The binder covers a mostly helical surface of its target, a histidine kinase from Actinomycetota, shown here as what may be a single domain. Nonpolar side chains line the middle of this surface, with charged ones around the edges.

Target sequence: MSSSPAVSVLVVDDQRPFRLAVRAVLRRAAGFVLAGEAETGEDALTAAARLRPDLVLMDVNLPGINGVVAGSRIQQDAPGTVVVLCSTYVRTDLPAAVADSGLDYLCKEDLAPSVLRDIWRRHGPDGPPDAPAPAPAPA

Starting minibinder, 68 residues: MSRRERRRIERLKRRYRRRLERIAREKGFTVLPLGDAVFLVGPTDDPDGVIEIEYADPEFERRVERLA

Computed backbone of the complex, before any changes:
Amino acid sequence: MSSSPAVSVLVVDDQRPFRLAVRAVLRRAAGFVLAGEAETGEDALTAAARLRPDLVLMDVNLPGINGVVAGSRIQQDAPGTVVVLCSTYVRTDLPAAVADSGLDYLCKEDLAPSVLRDIWRRHGPDGPPDAPAPAPAPA
Amino acid sequence: MSRRERRRIERLKRRYRRRLERIAREKGFTVLPLGDAVFLVGPTDDPDGVIEIEYADPEFERRVERLA
């Protein structure tokens, strides 16, 4: 079982209570560290460029440009960054823009250390052992 | 998280939802039930402003009642 370097996380949400809860979840999530926070889609773009996080938790409903737009731009600009859209919608009720984005999705009420590990395992450089690992995308 | 653990957590979330919402309203907290814990956030006399109670904590029920 190989060890992994810490996964750096950018959390993007305009609600301070959620950002504080994410900070607490990350303290219990071995292998994950908080790299930074942003409150708008525009600030998320700036923060992602500066911090180069491994994982972005992106609220869908942000002031300014929405999380789908911001998340898609981050993924396009940094294909190695895992972007996960977050909202309170259950998966069966997702707006079409979210469902069609190609980004992963997390219902906020499901957030937990085990869920972060599952997300990273699906998308990170150590992908599932039974599938051929895709070559990392050129930066 | 296993399916069995998720089902147990969902039952606890439903059982305590109204109780926690009442406490949050009365004390001025925002309640955030997340995957394995419930968080109560601000208003704060406390610099961190976060109370975290894991659903798996054997003291979960008592800790919720002490918030009231």
């Amino acid at each position: 079982m190989s060890s992994s370097p810490a996964v750096s996380v950018l959390v993007v949400d305009d609600q301070r209570p959620f950002r504080l809860a994410v900070r607490a979840v990350l303290r219990r999530a071995a292998g994950f560290v908080l790299a930074g926070e942003a409150e708008t889609g525009e600030d998320a773009l700036t923060a992602a460029a500066r911090l180069r996080p491994d994982l972005v938790l992106m609220d869908v409903n942000l002031p300014g440009i929405n999380g789908v737009v911001a998340g898609s731009r981050i993924q396009q600009d940094a294909p190695g960054t895992v972007v996960v859209l977050c909202s309170t919608y259950v998966r069966t009720d997702l707006p079409a823009a979210v469902a069609d984005s190609g980004l992963d999705y997390l219902c906020k009420e499901d957030l937990a250390p085990s869920v972060l590990r599952d997300i990273w395992r699906r998308h990170g450089p150590d992908g599932p052992p039974d599938a051929p690992a895709p070559a990392p995308a050129p930066a | 998280m296993s399916r069995r653990e998720r089902r147990r957590i969902e039952r606890l979330k439903r059982r305590y939802r109204r109780r926690l919402e009442r406490i949050a309203r009365e004390k001025g907290f925002t309640v955030l039930p997340l995957g394995d814990a419930v968080f109560l956030v601000g208003p704060t006399d406390d610099p961190d402003g976060v109370i975290e109670i894991e659903y798996a904590d054997p003291e979960f029920e008592r800790r919720v009642e002490r918030l009231a």

The starting binder lays strand residues L32, F39 and V41 over the target's P17, L20, A21, A24 and V25. Binder D36, E52 and E54 form salt bridges with target R28, while the backbone of binder G35 hydrogen-bonds to that of target E109 and L111.

All structures and effects of sequence changes here are computed, not measured. Mutations are always in the binder, and each mutant is built on and compared with the baseline, the best design so far.

Take A to R at position 37, where the alanine grazes target R28. Is this mutant predicted to hold the target more tightly? Seemingly not; its grip loosens. The new arginine lies against R28, and binder D36 loses its salt bridge there. Repulsion between like charges probably outweighs new hydrogen bonds to target R16.

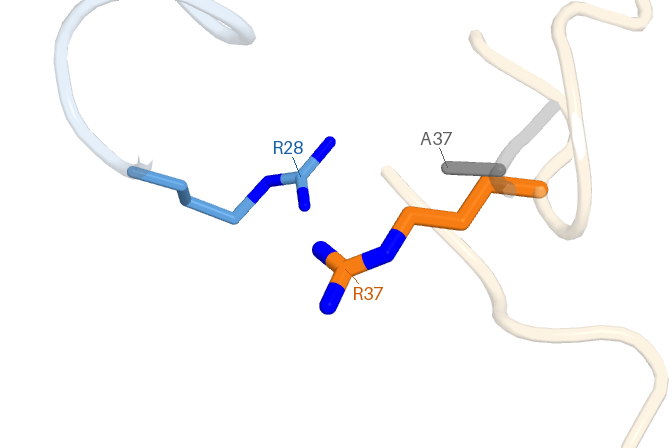
A to R at position 37 beside target R28, with the old side chain gray, the new one orange and target residues blue. Only one of the repeated predictions is pictured each time, with dashes for its possible hydrogen bonds; the discussion ignores those that don't recur across predictions.

Loop residue D48 only brushes target L20. Would you agree that D to E at position 48 improves predicted binding? It is about equal. The glutamate makes no lasting contact, so its extra length probably matters little, although binder D45 gains a salt bridge to target R16.

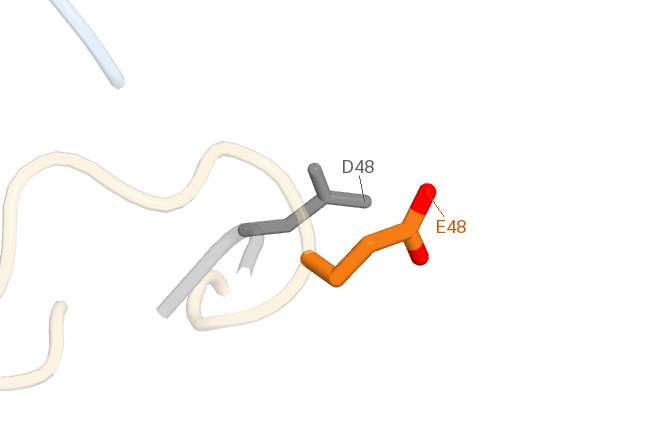
D to E at position 48, with no target residue near enough to draw.

Strand residue F39 rests on target A21, A24 and V25. Does F to Y at position 39 improve on the baseline? Yes, predicted binding improves, and this mutant becomes the baseline. Tyrosine keeps those contacts and hydrogen-bonds to target R28, while binder D45 pairs with target R16. The ring likely suits the nonpolar patch, and the hydroxyl its polar rim.

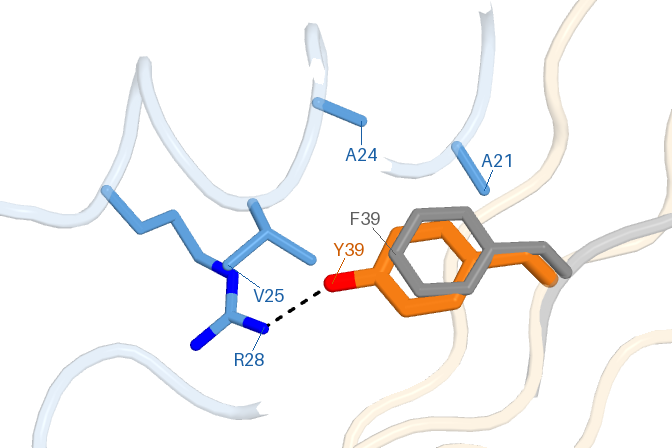
F to Y at position 39, with target A21, A24, V25 and R28.

Now combine L to V at position 32, G to P at 35 and E to V at 52. The old residues meet target P17, the E109 and L111 backbone, and R28, respectively. Is this a poorer binder? Yes, it is predicted to be far poorer. V32 adds contact with target A21 and V52 still touches R28, without a salt bridge. P35 meets target D110 but loses the backbone hydrogen bonds. Proline's missing amide hydrogen is a plausible cause, though nothing isolates it.

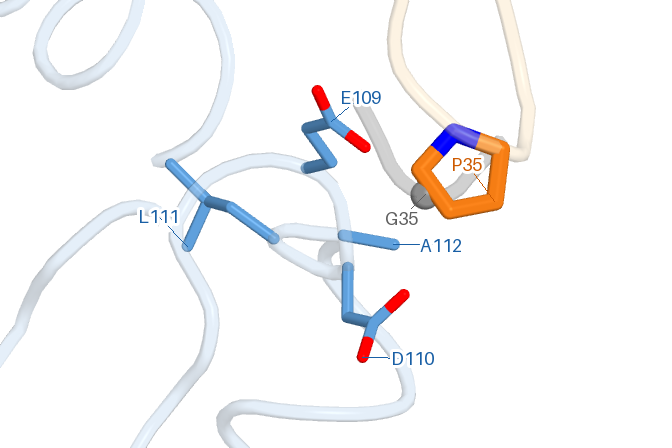
G to P at position 35, with target E109, D110, L111 and A112.

Consider L to I at position 32, G to L at 35 and Y to L at 39. These positions contact target P17, the E109 and L111 backbone, and the patch beside R28. What is your verdict? Unfavourable; predicted binding goes down. I32 adds target A21, and L35 preserves the backbone bonds while reaching D110 and A112. L39, however, retains only A21, so losing the ring and hydroxyl may be responsible.

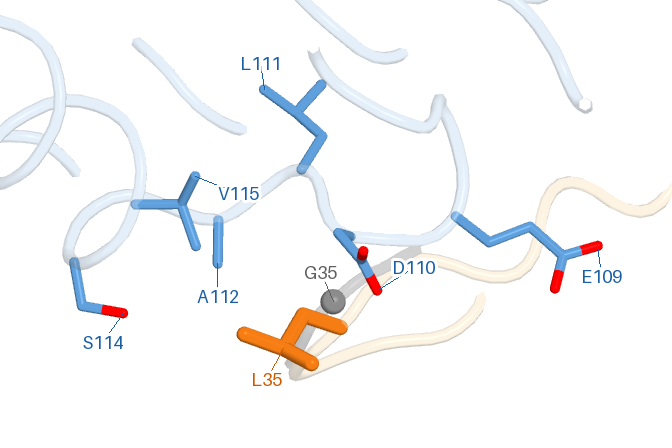
G to L at position 35, with target E109 through A112, S114 and V115.

Binder L34 touches target L111, D36 meets R28 and A112, and A37 grazes R28. Do L to E at position 34, D to E at 36 and A to Y at 37 tighten the hold? Seemingly not; the predicted grip loosens greatly. No reliable bound arrangement emerges, so there are no contacts to explain the loss.

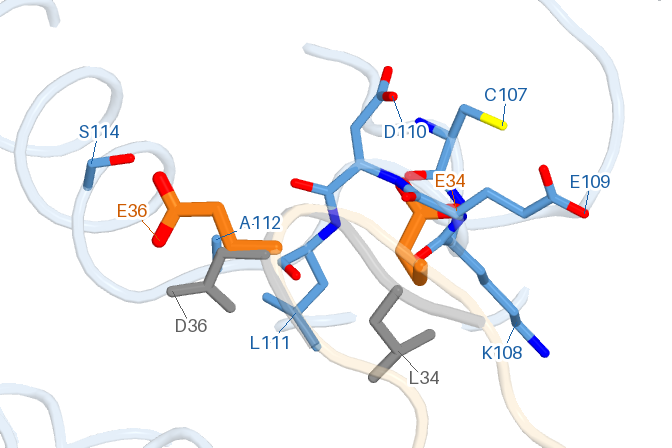
L to E at position 34 and D to E at 36, overlaid on the baseline's pose near target C107 through A112.

Try Y to F at position 39, T to S at 44 and D to E at 45. Y39 covers the nonpolar patch and bonds to target R28, T44 brushes L20, and D45 pairs with R16. Would you call this mutant better? It is predicted to bind worse. F39 keeps the packing without the hydrogen bond, and neither loop residue holds a contact. This fits the earlier benefit of tyrosine, though the loop mutations may contribute.

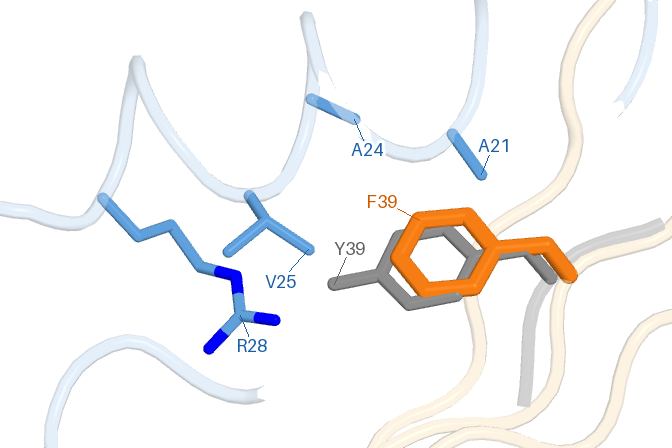
Y to F at position 39, with target A21, A24, V25 and R28.

Binder T30 touches target P17, V50 touches L20, and E52 lies along R28 in a salt bridge. Does binding improve with T to S at position 30, V to I at 50 and E to S at 52? No, predicted binding declines sharply. S30 keeps P17 and I50 adds A24, but S52 loses R28 altogether. Uncovering that arginine may be costly, though the effects cannot be separated.

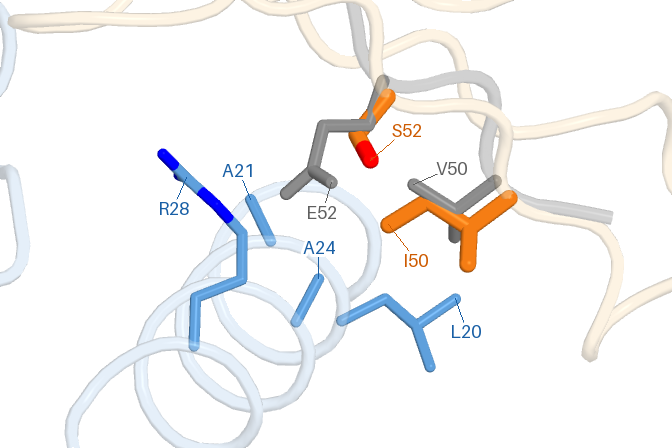
V to I at position 50 and E to S at 52, with target L20, A21, A24 and R28.

Loop residue G42 has no stable target contact. Does G to P at position 42 make a poorer binder? No, an equivalent one is predicted. The proline's backbone hydrogen-bonds to target R16, apparently adding little.

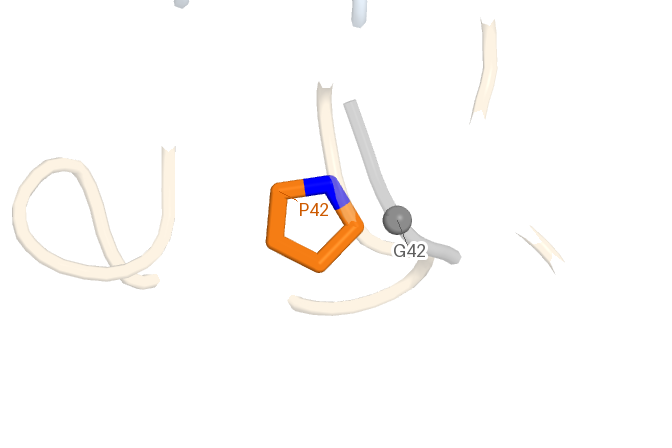
G to P at position 42, with no target residue within drawing range.

How would you judge E to V at position 52 alone, given the glutamate's packing and salt bridge with target R28? Neutral; predicted binding is flat. Valine keeps the packing, while binder D48 pairs with target R27 and V50 reaches A24. The salt bridge seems dispensable or compensated, so this mutation alone does not explain the earlier large loss in the mutant containing it.

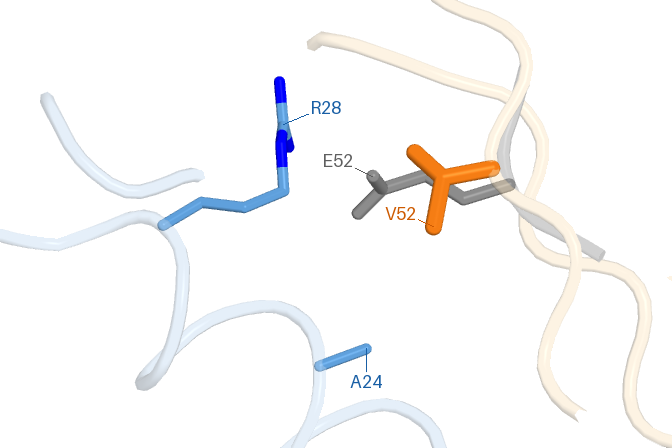
E to V at position 52, with target A24 and R28.

Binder L32 rests on target P17, D36 meets R28 and A112, and P47 has no lasting partner. Do L to K at position 32, D to M at 36 and P to V at 47 strengthen the grip? Seemingly not; it is predicted to be much weaker. K32 spreads onto target F18 and A21, V47 reaches R23, A24 and R27, and M36 disengages. A charge on nonpolar surface and the missing salt bridge are both plausible costs.

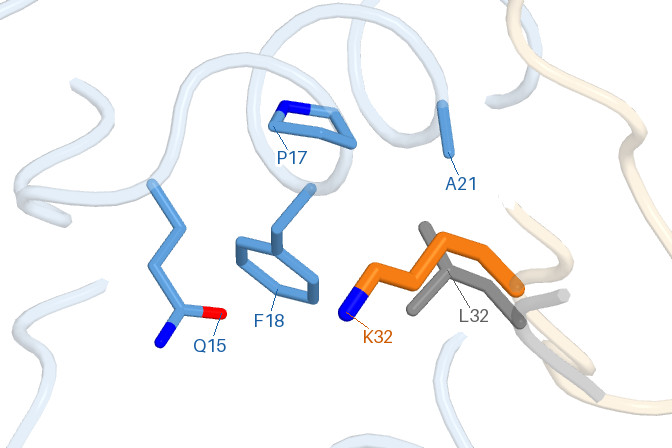
L to K at position 32, with target Q15, P17, F18 and A21.

Suppose we make L to F at position 32, D to G at 36 and D to N at 45, replacing partners of target P17, of R28 and A112, and of R16. Do you agree that binding benefits? It is predicted to be far worse. F32 adds target F18 and A21, but G36 and N45 hold no contacts, and binder Y39 loses its hydrogen bond. Extra packing apparently cannot replace these polar links.

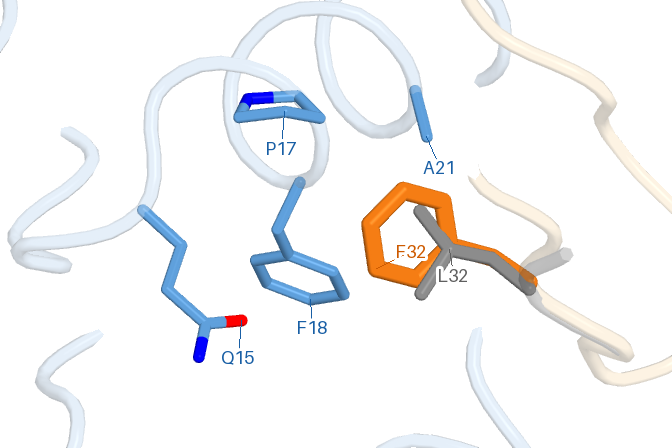
L to F at position 32, with target Q15, P17, F18 and A21.

Binder P33 skims target E109, L34 touches L111, and D36 meets R28 and A112. Do P to L at position 33, L to M at 34 and D to Y at 36 improve matters? No, predicted binding falls steeply. L33 still skims E109, M34 adds F18 and A21, and Y36 touches R28 and A112 without a salt bridge. Binder Y39 loses its hold on V25 and R28, suggesting that the bulkier loop disturbs its neighbours.

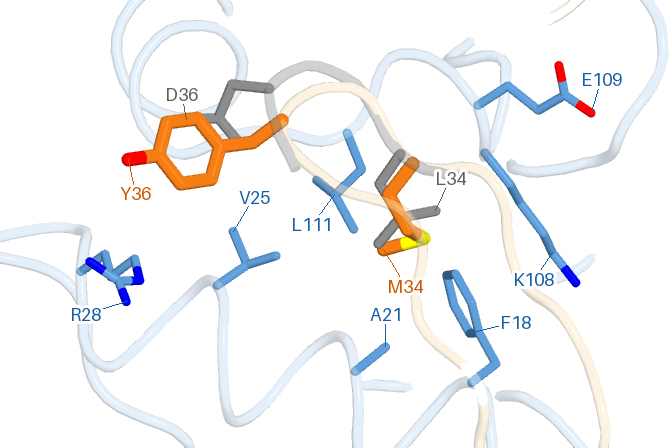
L to M at position 34 and D to Y at 36, with nearby target residues including F18, A21, R28 and L111.

Loop residue T44 lightly touches target L20. Is the mutant with T to D at position 44 a poorer binder? No, it is predicted to be equivalent. The new residue's backbone hydrogen-bonds to target R16, a link that probably needs no particular side chain.

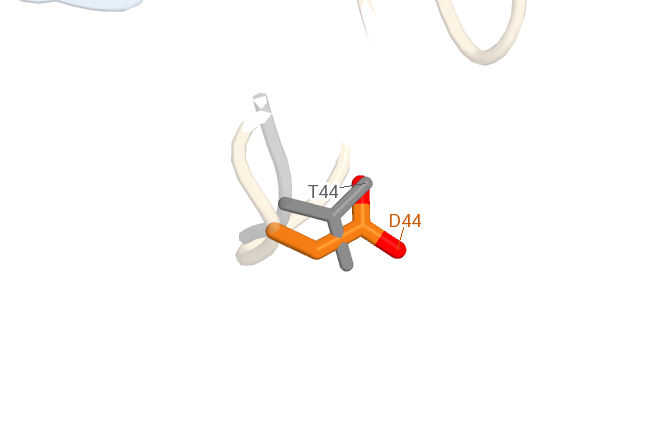
T to D at position 44, with no target residue close enough to show.

Binder P33 skims target E109, while G42 and helix residue E65 have no stable partners. What verdict would you give P to F at position 33, G to P at 42 and E to D at 65? Favourable; predicted binding goes up, making this the baseline. F33 still only skims E109, the P42 backbone bonds to target R16, D65 makes no lasting contact, and binder L34 eases off target L111. The proline was neutral alone, and these contacts do not explain the gain.

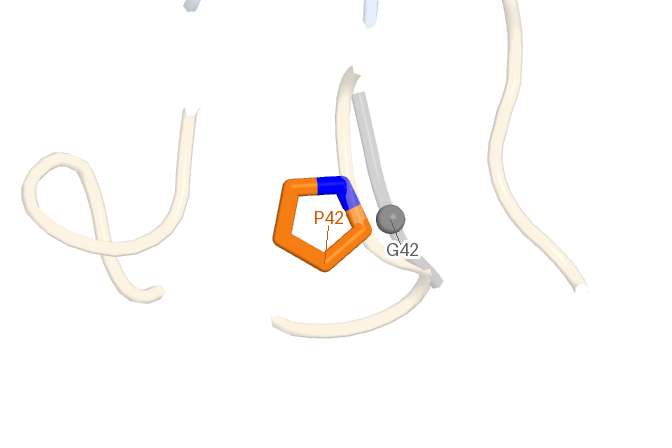
G to P at position 42, with no target residue near enough to appear.

Binder L34 now lightly touches target A21, V25, K108, E109 and L111. Does L to K at position 34 give a tighter hold? Seemingly not; the predicted grip is far looser. Lysine presses against target F18, K108 and L111 and hydrogen-bonds to the K108 backbone. Placing a charge in this largely nonpolar recess probably costs more than those contacts return.

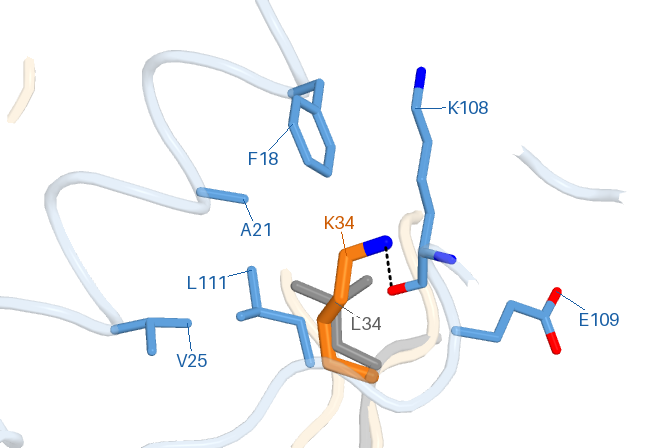
L to K at position 34, with target F18, A21, V25, K108, E109 and L111.

The best design carries P to F at position 33, F to Y at 39, G to P at 42 and E to D at 65. It is predicted to bind far better than the start, with a confidently modelled interface.

Final sequence: MSRRERRRIERLKRRYRRRLERIAREKGFTVLFLGDAVYLVPPTDDPDGVIEIEYADPEFERRVDRLA

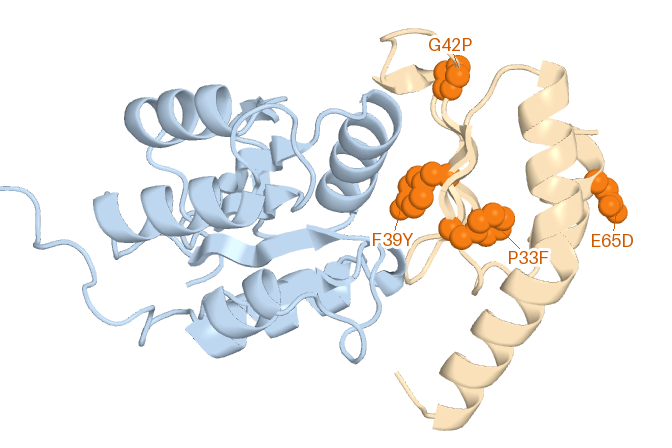
The final complex, with the target pale blue, the binder pale orange and side chains that differ from the start as orange spheres.

The predictions favour nonpolar binder residues at positions 32 and 41 over target P17 and L20, and tyrosine at 39 to cover A21, A24 and V25 while bonding to R28. They also favour acidic partners for R28, at binder 36 and 54, and for R16, at 45. Every mutant replacing D36 fares far worse, though each carries other mutations. Position 52 accepts glutamate or valine, both of which lie against R28.

Keep leucine at binder position 34 and a backbone at 35 that can hydrogen-bond to target E109 and L111. Positions 42, 44 and 48 tolerate the single mutations tried. Avoid arginine at 37, lysine at 34 and probably proline at 35, and do not expect added contacts alone to improve predicted binding.